Scientist: The target is a DUF2188 domain-containing protein from Sphingomonas, and the binder is a nanobody.

The target sequence is: MADYKLYCLDRNGRIARRHDIVAEDDAAAVAIGRKIDPAVSCELWSGSRKVALLPAGGEPVLVNPPQPKSA

The starting nanobody is: QVQLVESGGGLVQPGGSLRLSCAASGFTFEDYFMTWVRQAPGKGPEWIATIVDEESIEYADSTKGRFTISRDNAKNTLYLQMTSLKPEDTALYYCARSRGSLGPISGIDYRGPGTQVTVSS

Backbone model:
Amino acid sequence: MADYKLYCLDRNGRIARRHDIVAEDDAAAVAIGRKIDPAVSCELWSGSRKVALLPAGGEPVLVNPPQPKSA
Amino acid sequence: QVQLVESGGGLVQPGGSLRLSCAASGFTFEDYFMTWVRQAPGKGPEWIATIVDEESIEYADSTKGRFTISRDNAKNTLYLQMTSLKPEDTALYYCARSRGSLGPISGIDYRGPGTQVTVSS
Repeated sequence: MADYKLYCLDRNGRIARRHDIVAEDDAAAVAIGRKIDPAVSCELWSGSRKVALLPAGGEPVLVNPPQPKSA
Repeated sequence: QVQLVESGGGLVQPGGSLRLSCAASGFTFEDYFMTWVRQAPGKGPEWIATIVDEESIEYADSTKGRFTISRDNAKNTLYLQMTSLKPEDTALYYCARSRGSLGPISGIDYRGPGTQVTVSS
């Protein structure tokens, strides 16, 4: 289990909500984060690592996804 | 009115240290991602670090291990502690407010006038 922070931003980039997520891995944390506030754009972090962007109504964008293959 | 004012720059020898400060006003400082960016003469801007809170901090590879970003939300102040300074760290250093961290330079909506750091023998 790992600790994640979810920062959900308003249209001006102000942090409107902060959430703590505990999940097995990045994929699980993204799945949880998508459900918390799907109408708002959020950023998912784990410590010093940006994990993903969660656009409002869009598909997650992983930041530096796990290797060995990326497109 | 949003205002960011950097200070603490100066002339320092290689291997030296400086602490930069950025006084923020006109917005709810604690609710924004804050960023340091530097620009050397004749070069484009270079992202250094972004801080959301004390647990969510990201550094550029070029300065990781030597620079420490921090913030004091009670004082509306952003900091950059620089150590082991090199001549290539010579630049104008800007404090900036960001609308998110994925595009650290393109996401900046406000920045200060900058403070000059010069590393020379």

Numbering runs sequentially along each chain, not by an antibody scheme. Where does the nanobody sit?

Colleague: On the target's strands and neighbouring loops. There, Tyr7, Trp45 and Leu53 offer aromatic and aliphatic surface, alongside the charged Arg14, Arg18, Glu43 and Lys50. All structures and outcomes here come from computational prediction, with nothing measured in an assay.

Scientist: What does Glu30→Val do in the binder's CDR1?

Colleague: Predicted affinity is essentially unchanged. Position 30 hydrogen-bonds to target Arg18 through its backbone, which valine can do just as well. Binder Thr28 adds a hydrogen bond to target Arg14, but the starting design stays.

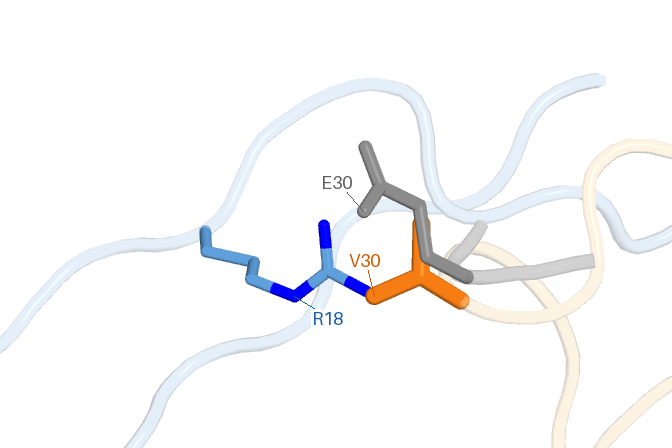
Glu30→Val beside target Arg18, with the old side chain gray, the new one orange and target residues blue. The close-ups each come from a single predicted structure, whose polar contacts are dashed; a bond that most other predictions lack is treated as absent in the text.

Scientist: And Asp53→Val + Ser101→Lys, in CDR2 and CDR3?

Colleague: A large predicted loss. Asp53 normally hydrogen-bonds to target Tyr7, and the Ser101 backbone to target Glu43 and Lys50. The mutant cannot be placed reliably, so there are no new contacts to interpret, and neither mutation can be blamed alone.

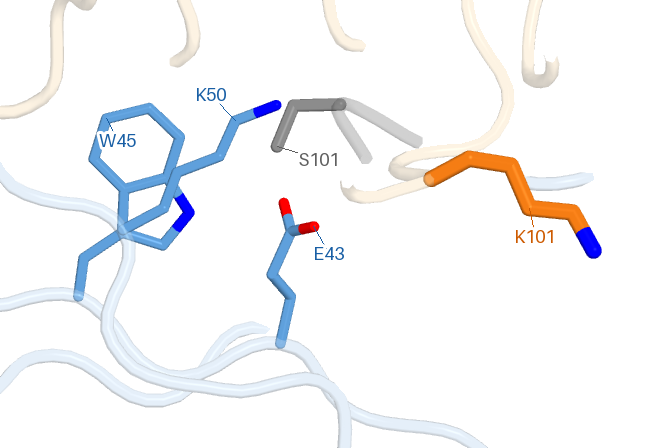
Ser101→Lys with target Glu43, Trp45 and Lys50.

Scientist: What about Glu58→Trp in CDR2?

Colleague: It comes out behind in the prediction. Glutamate rests against target Trp45, while tryptophan reaches both Trp45 and Lys50. An acid may suit the neighbourhood of that lysine better than a bulky ring does.

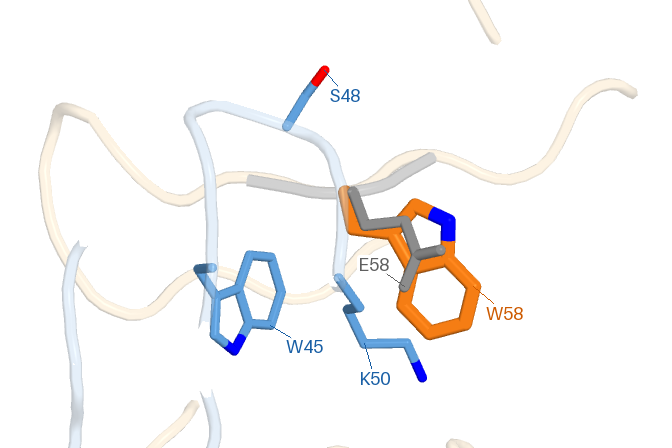
Glu58→Trp near target Trp45, Ser48 and Lys50.

Scientist: How does Leu102→Val fare in CDR3?

Colleague: It is about level by the score and is not kept. Leucine lies against target Leu53 and Val63. The shorter valine retains only Leu53, suggesting that leucine's contact with Val63 contributes little.

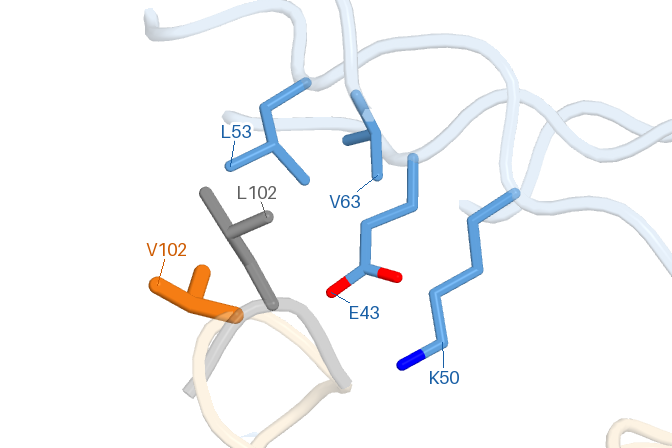
Leu102→Val with target Glu43, Lys50, Leu53 and Val63.

Scientist: And Ile57→Asn + Leu102→Asn?

Colleague: The prediction shows no real change, so the starting design remains. Either residue at 57 only grazes target Trp45, Gly47 and Ser48. Asn102, like valine, keeps target Leu53 and gives up Val63. With polar replacements tolerated, neither original hydrophobic side chain seems to be an anchor.

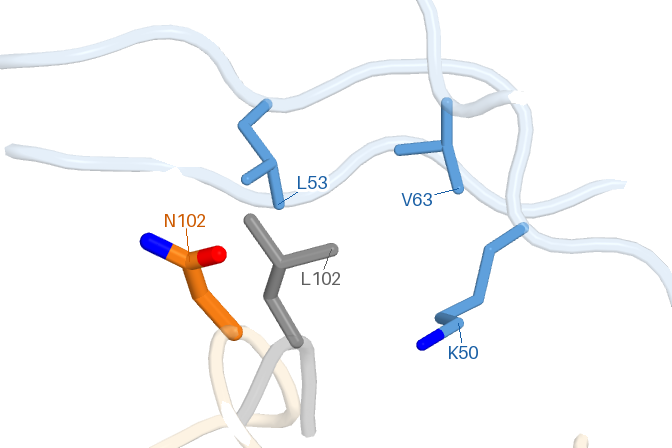
Leu102→Asn with target Lys50, Leu53 and Val63.

Scientist: What happens with Ser56→Ile in CDR2?

Colleague: Predicted affinity decreases. Serine sits against target Tyr7 and Trp45 and hydrogen-bonds to Tyr7. Isoleucine extends the packing to target Lys5 and Gly47 but cannot make that bond. The binder's Ile57 backbone gains a hydrogen bond to target Ser48, while its Glu55 loses a salt bridge to Lys5. The lost polar contacts may outweigh the additions.

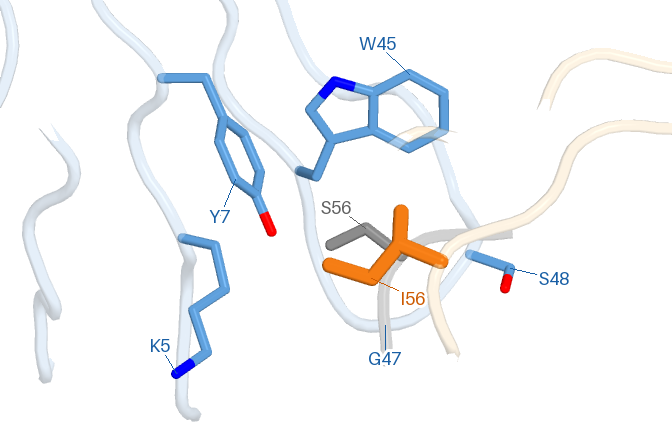
Ser56→Ile among target Lys5, Tyr7, Trp45, Gly47 and Ser48.

Scientist: What about Leu102→Phe?

Colleague: It gives a predicted gain and becomes the best design so far. The ring keeps target Leu53 and Val63 and also reaches Glu43, Lys50 and Ala52. A broad, flat side chain probably covers this patch more fully, since even charged residues offer carbon stems to lean on. The bond from binder Thr28 to target Arg14 also appears, though it brought no evident benefit with Glu30→Val.

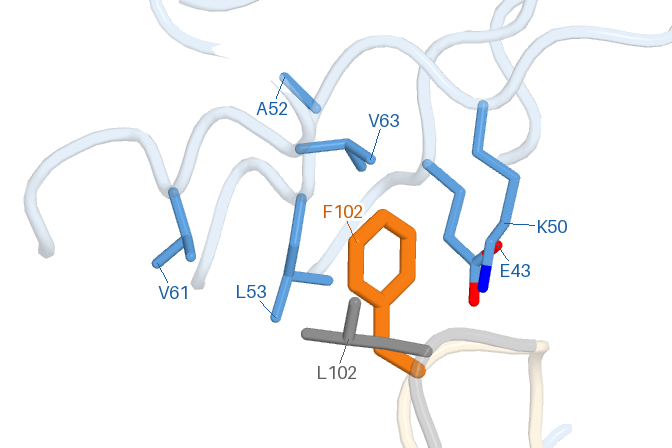
Leu102→Phe with target Glu43, Lys50, Ala52, Leu53 and Val63.

Scientist: With Phe102 in place, what does Phe33→Arg do in CDR1?

Colleague: That mutant is far inferior by the score. Phenylalanine contacts target Tyr7, Ile15 and Glu43. Arginine meets Leu9 and forms a salt bridge with Glu43, but leaves Tyr7 and Ile15. Among other shifts, binder Glu58 loses the salt bridge it now has with target Lys50. The new charge pair seems a poor substitute for aromatic packing.

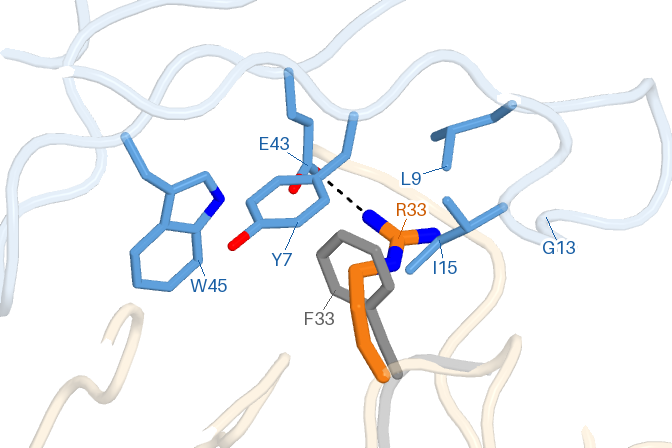
Phe33→Arg among target Tyr7, Leu9, Ile15 and Glu43.

Scientist: And Gly100→Gln in CDR3?

Colleague: It is expected to reduce affinity. Both residues only brush target Leu9 and Glu43, but binder Thr28 loses its bond to target Arg14, and binder Arg99 comes away from target Gly13. Glycine may allow a loop shape that a side chain disturbs.

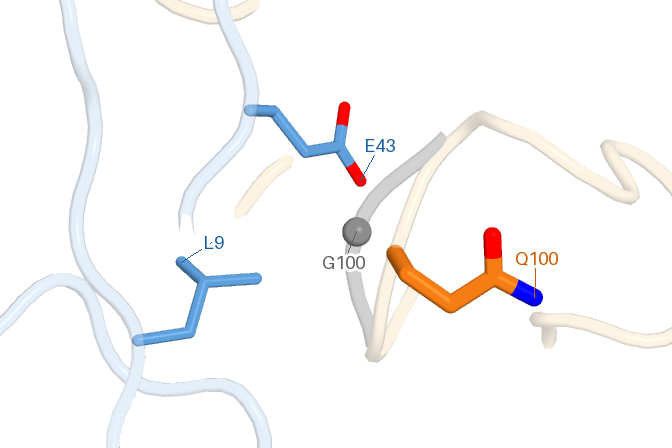
Gly100→Gln near target Leu9 and Glu43.

Scientist: How about Val52→Pro + Asp109→Tyr?

Colleague: The pair falls far behind in the prediction. Proline in CDR2 keeps valine's contacts with target Tyr7 and Trp45. In CDR3, Asp109 skims target Asn12, whereas tyrosine finds no lasting partner. Binder Thr28 loses target Arg14, although some packing is gained elsewhere. Proline might strain the backbone, but the contacts do not explain so large a drop or assign it to either mutation.

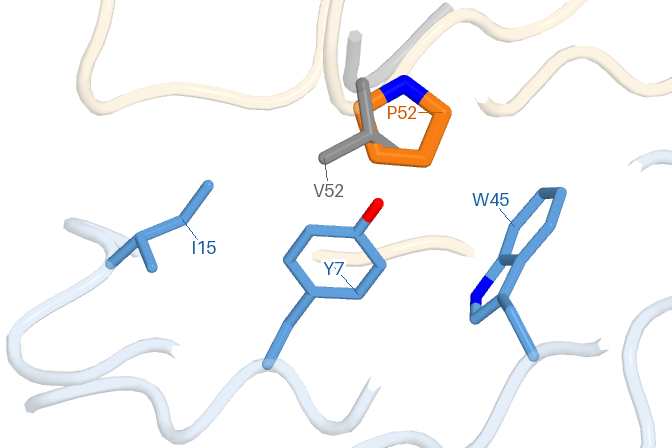
Val52→Pro with target Tyr7, Ile15 and Trp45.

Scientist: What does Phe102→His give?

Colleague: A predicted loss. Phenylalanine spans the target patch around Ala52, Leu53 and Val63, while histidine makes no consistent contact. Binder Phe33 picks up target Trp45, apparently without compensating. A smaller, more polar ring seems ill suited to position 102.

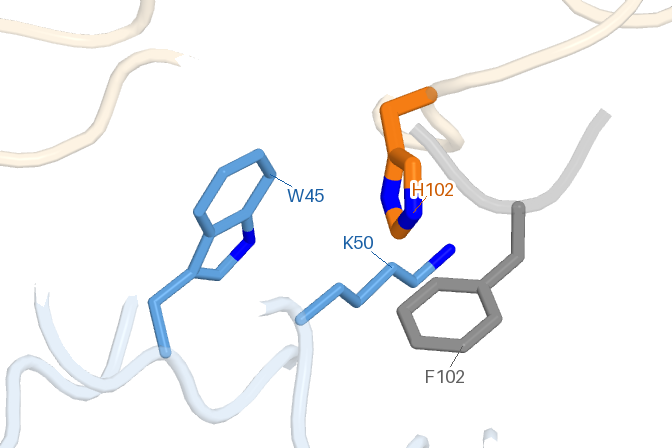
Phe102→His with target Trp45 and Lys50, the old binder overlaid on the new pose.

Scientist: And Tyr32→Trp + Ser56→Gln?

Colleague: Predicted affinity increases, and both join Phe102 in the best design so far. In CDR1, the larger Trp32 keeps target Gly13 and Arg14 and adds Asn12. Gln56 preserves serine's hydrogen bond to target Tyr7 and its packing against Tyr7 and Trp45, and is long enough to bond to the Gly47 backbone too. Binder Asp53 also gains a salt bridge with target Arg18. Either mutation, or both, could be responsible.

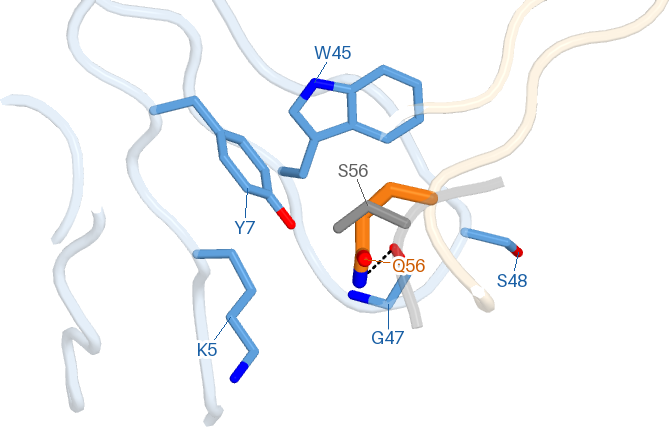
Ser56→Gln among target Lys5, Tyr7, Trp45, Gly47 and Ser48.

Scientist: From there, what about Glu30→Trp + Phe102→Asn?

Colleague: Predicted affinity decreases sharply. Trp30 keeps the backbone bond to target Arg18, but Asn102 trades the ring's broad packing for glancing contact with target Glu43 and Leu53. That is the likelier cause, though it is not isolated. Asparagine was tolerated in place of leucine, but phenylalanine presumably leaves more to lose.

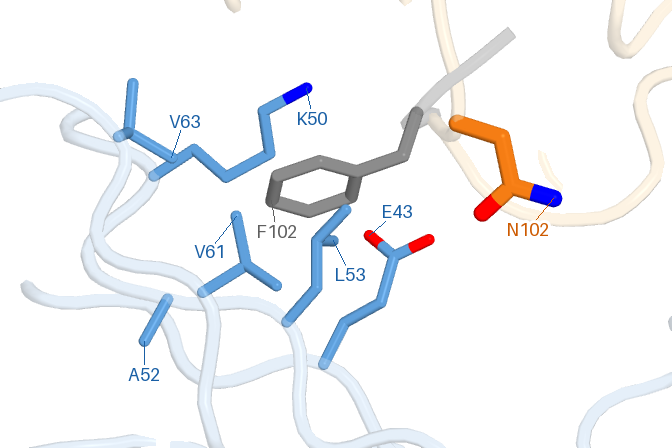
Phe102→Asn with target Glu43, Lys50, Ala52, Leu53 and Val63.

Scientist: How does Glu55→Gln fare in CDR2?

Colleague: It is roughly neutral in the prediction, and Glu55 stays. In this design either residue lies at the fringe, just reaching target Gly47 and Ser48, so the charge appears to matter little.

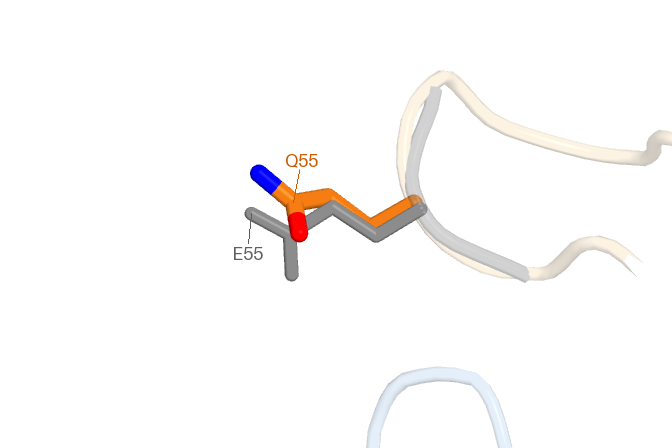
Glu55→Gln, with no target residue near enough to draw.

Scientist: And Pro104→Gly + Gly107→Ala in CDR3?

Colleague: This mutant is superior by the score and becomes the best design so far. Neither position has a stable contact with the target before or after, so the contacts offer no explanation. Freeing the backbone at 104 while restricting it at 107 might help the loop settle, but their effects cannot be separated.

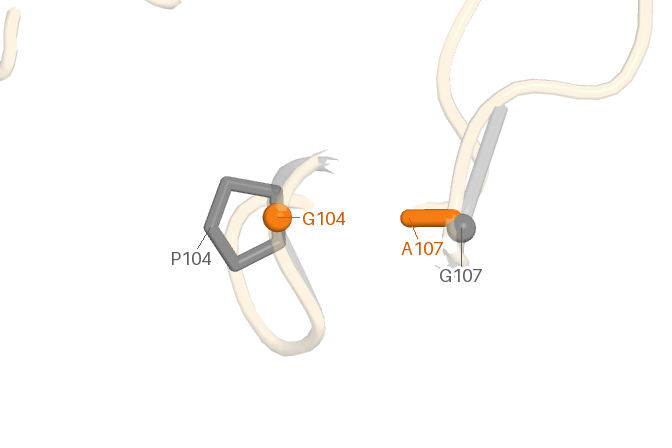
Pro104→Gly + Gly107→Ala, with no target residue near enough to draw.

Scientist: On that background, what does Ile57→Met + Gly100→Tyr do?

Colleague: It is expected to reduce affinity greatly. Position 57 goes from light contact with target Trp45 and Ser48 to a backbone hydrogen bond with Ser48. Tyr100, for all its bulk, hardly engages target Leu9 and Glu43. Some packing appears elsewhere, but binder Arg99 loses target Asn12 and Gly13. That resembles Gly100→Gln, although Met57 may contribute.

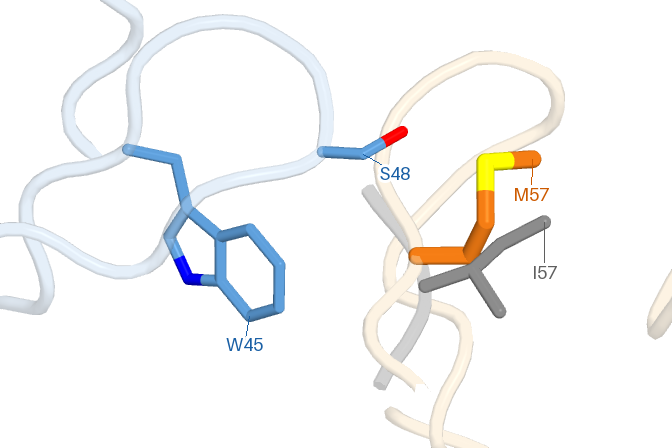
Ile57→Met beside target Trp45 and Ser48.

Scientist: What about Phe33→Tyr + Glu58→Tyr?

Colleague: The predicted loss is large. Tyr33 keeps the packing against target Tyr7, Ile15 and Glu43 and adds a hydrogen bond to Glu43. Tyr58 replaces the salt bridge to target Lys50 with packing against Trp45 and Lys50. Losing the acid may be costly, consistent with Glu58→Trp, and burying a hydroxyl at 33 could also cost more than its bond repays.

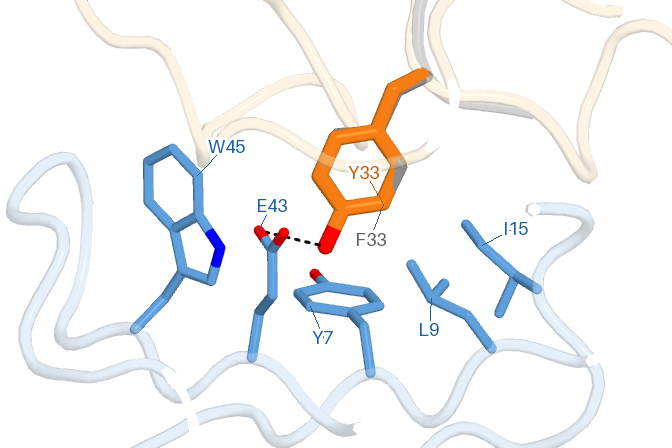
Phe33→Tyr among target Tyr7, Leu9, Ile15, Glu43 and Trp45.

Scientist: And Ile57→Leu + Gly100→Asn?

Colleague: The mutant is inferior by the score. Leu57 stays as marginal to target Trp45 and Ser48 as isoleucine. Asn100 still grazes target Leu9 and Glu43, but no longer Gly13. Binder Phe33 exchanges target Tyr7 for Leu9, and binder Phe102 loses target Ala52, so the pair may unsettle both rings.

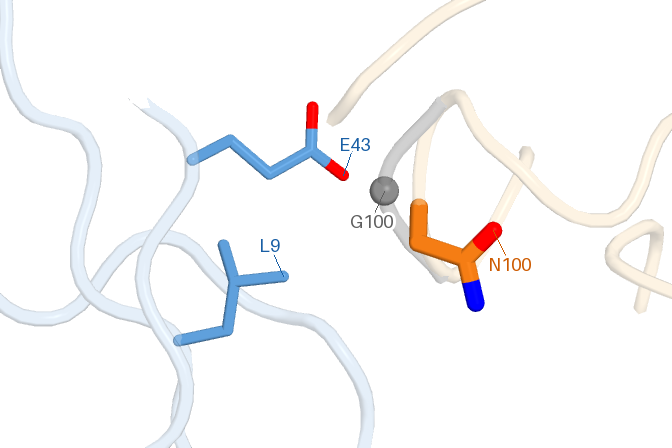
Gly100→Asn near target Leu9 and Glu43.

Scientist: What does Gly100→Gln do alone in this design?

Colleague: It again comes out behind in the prediction. Glutamine keeps only faint contact with target Leu9 and Glu43. Despite added packing elsewhere, binder Arg99 loses target Asn12 and Gly13, and binder Phe33 loses target Tyr7. The same outcome on different backgrounds suggests that glycine helps position its neighbours.

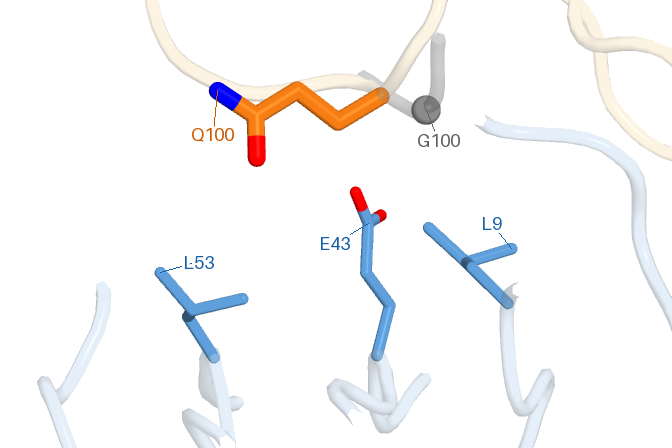
Gly100→Gln with target Leu9, Glu43 and Leu53.

Scientist: Which design is best overall?

Colleague: The one carrying Tyr32→Trp + Ser56→Gln + Leu102→Phe + Pro104→Gly + Gly107→Ala. It comes out far ahead of the start in the prediction, with a confidently modelled interface.

Its sequence is: QVQLVESGGGLVQPGGSLRLSCAASGFTFEDWFMTWVRQAPGKGPEWIATIVDEEQIEYADSTKGRFTISRDNAKNTLYLQMTSLKPEDTALYYCARSRGSFGGISAIDYRGPGTQVTVSS

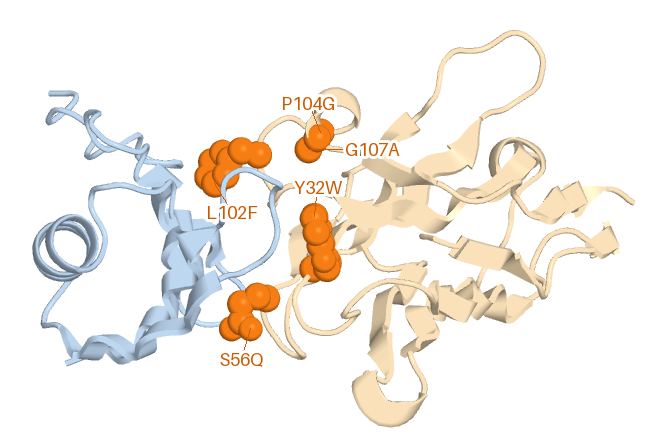
The final complex, with the target pale blue, the binder pale orange and side chains that differ from the start as orange spheres.

Scientist: So what does this target want from a binder?

Colleague: The predictions favor nonpolar rings supported by well-placed polar contacts. Binder Phe102, the only gain traced to a single mutation, covers the target patch around Ala52, Leu53 and Val63. Binder Phe33 lies against target Tyr7, Ile15 and Glu43. Trp32 and Gln56 are favored together, giving a broad ring along the target's Asn12 to Arg14 loop and a long amide linking target Tyr7 and Gly47.

Acids meet the target's basic residues: binder Asp31 pairs with Arg14 and Arg18, Asp53 with Arg18, and Glu58 with Lys50, though neither aspartate is varied alone. In CDR3, the predictions favor glycine at 100, next to the Ser101 bonds to target Glu43 and Lys50, and Gly104 together with Ala107. Binder positions 30, 55 and 57 tolerate some change.

They disfavor adding a side chain at 100, replacing Phe102 with something smaller or polar, arginine at 33, isoleucine at 56 and aromatics at 58. An added contact is often a poor trade in these predictions when it displaces an existing hydrogen bond, salt bridge or well-seated ring.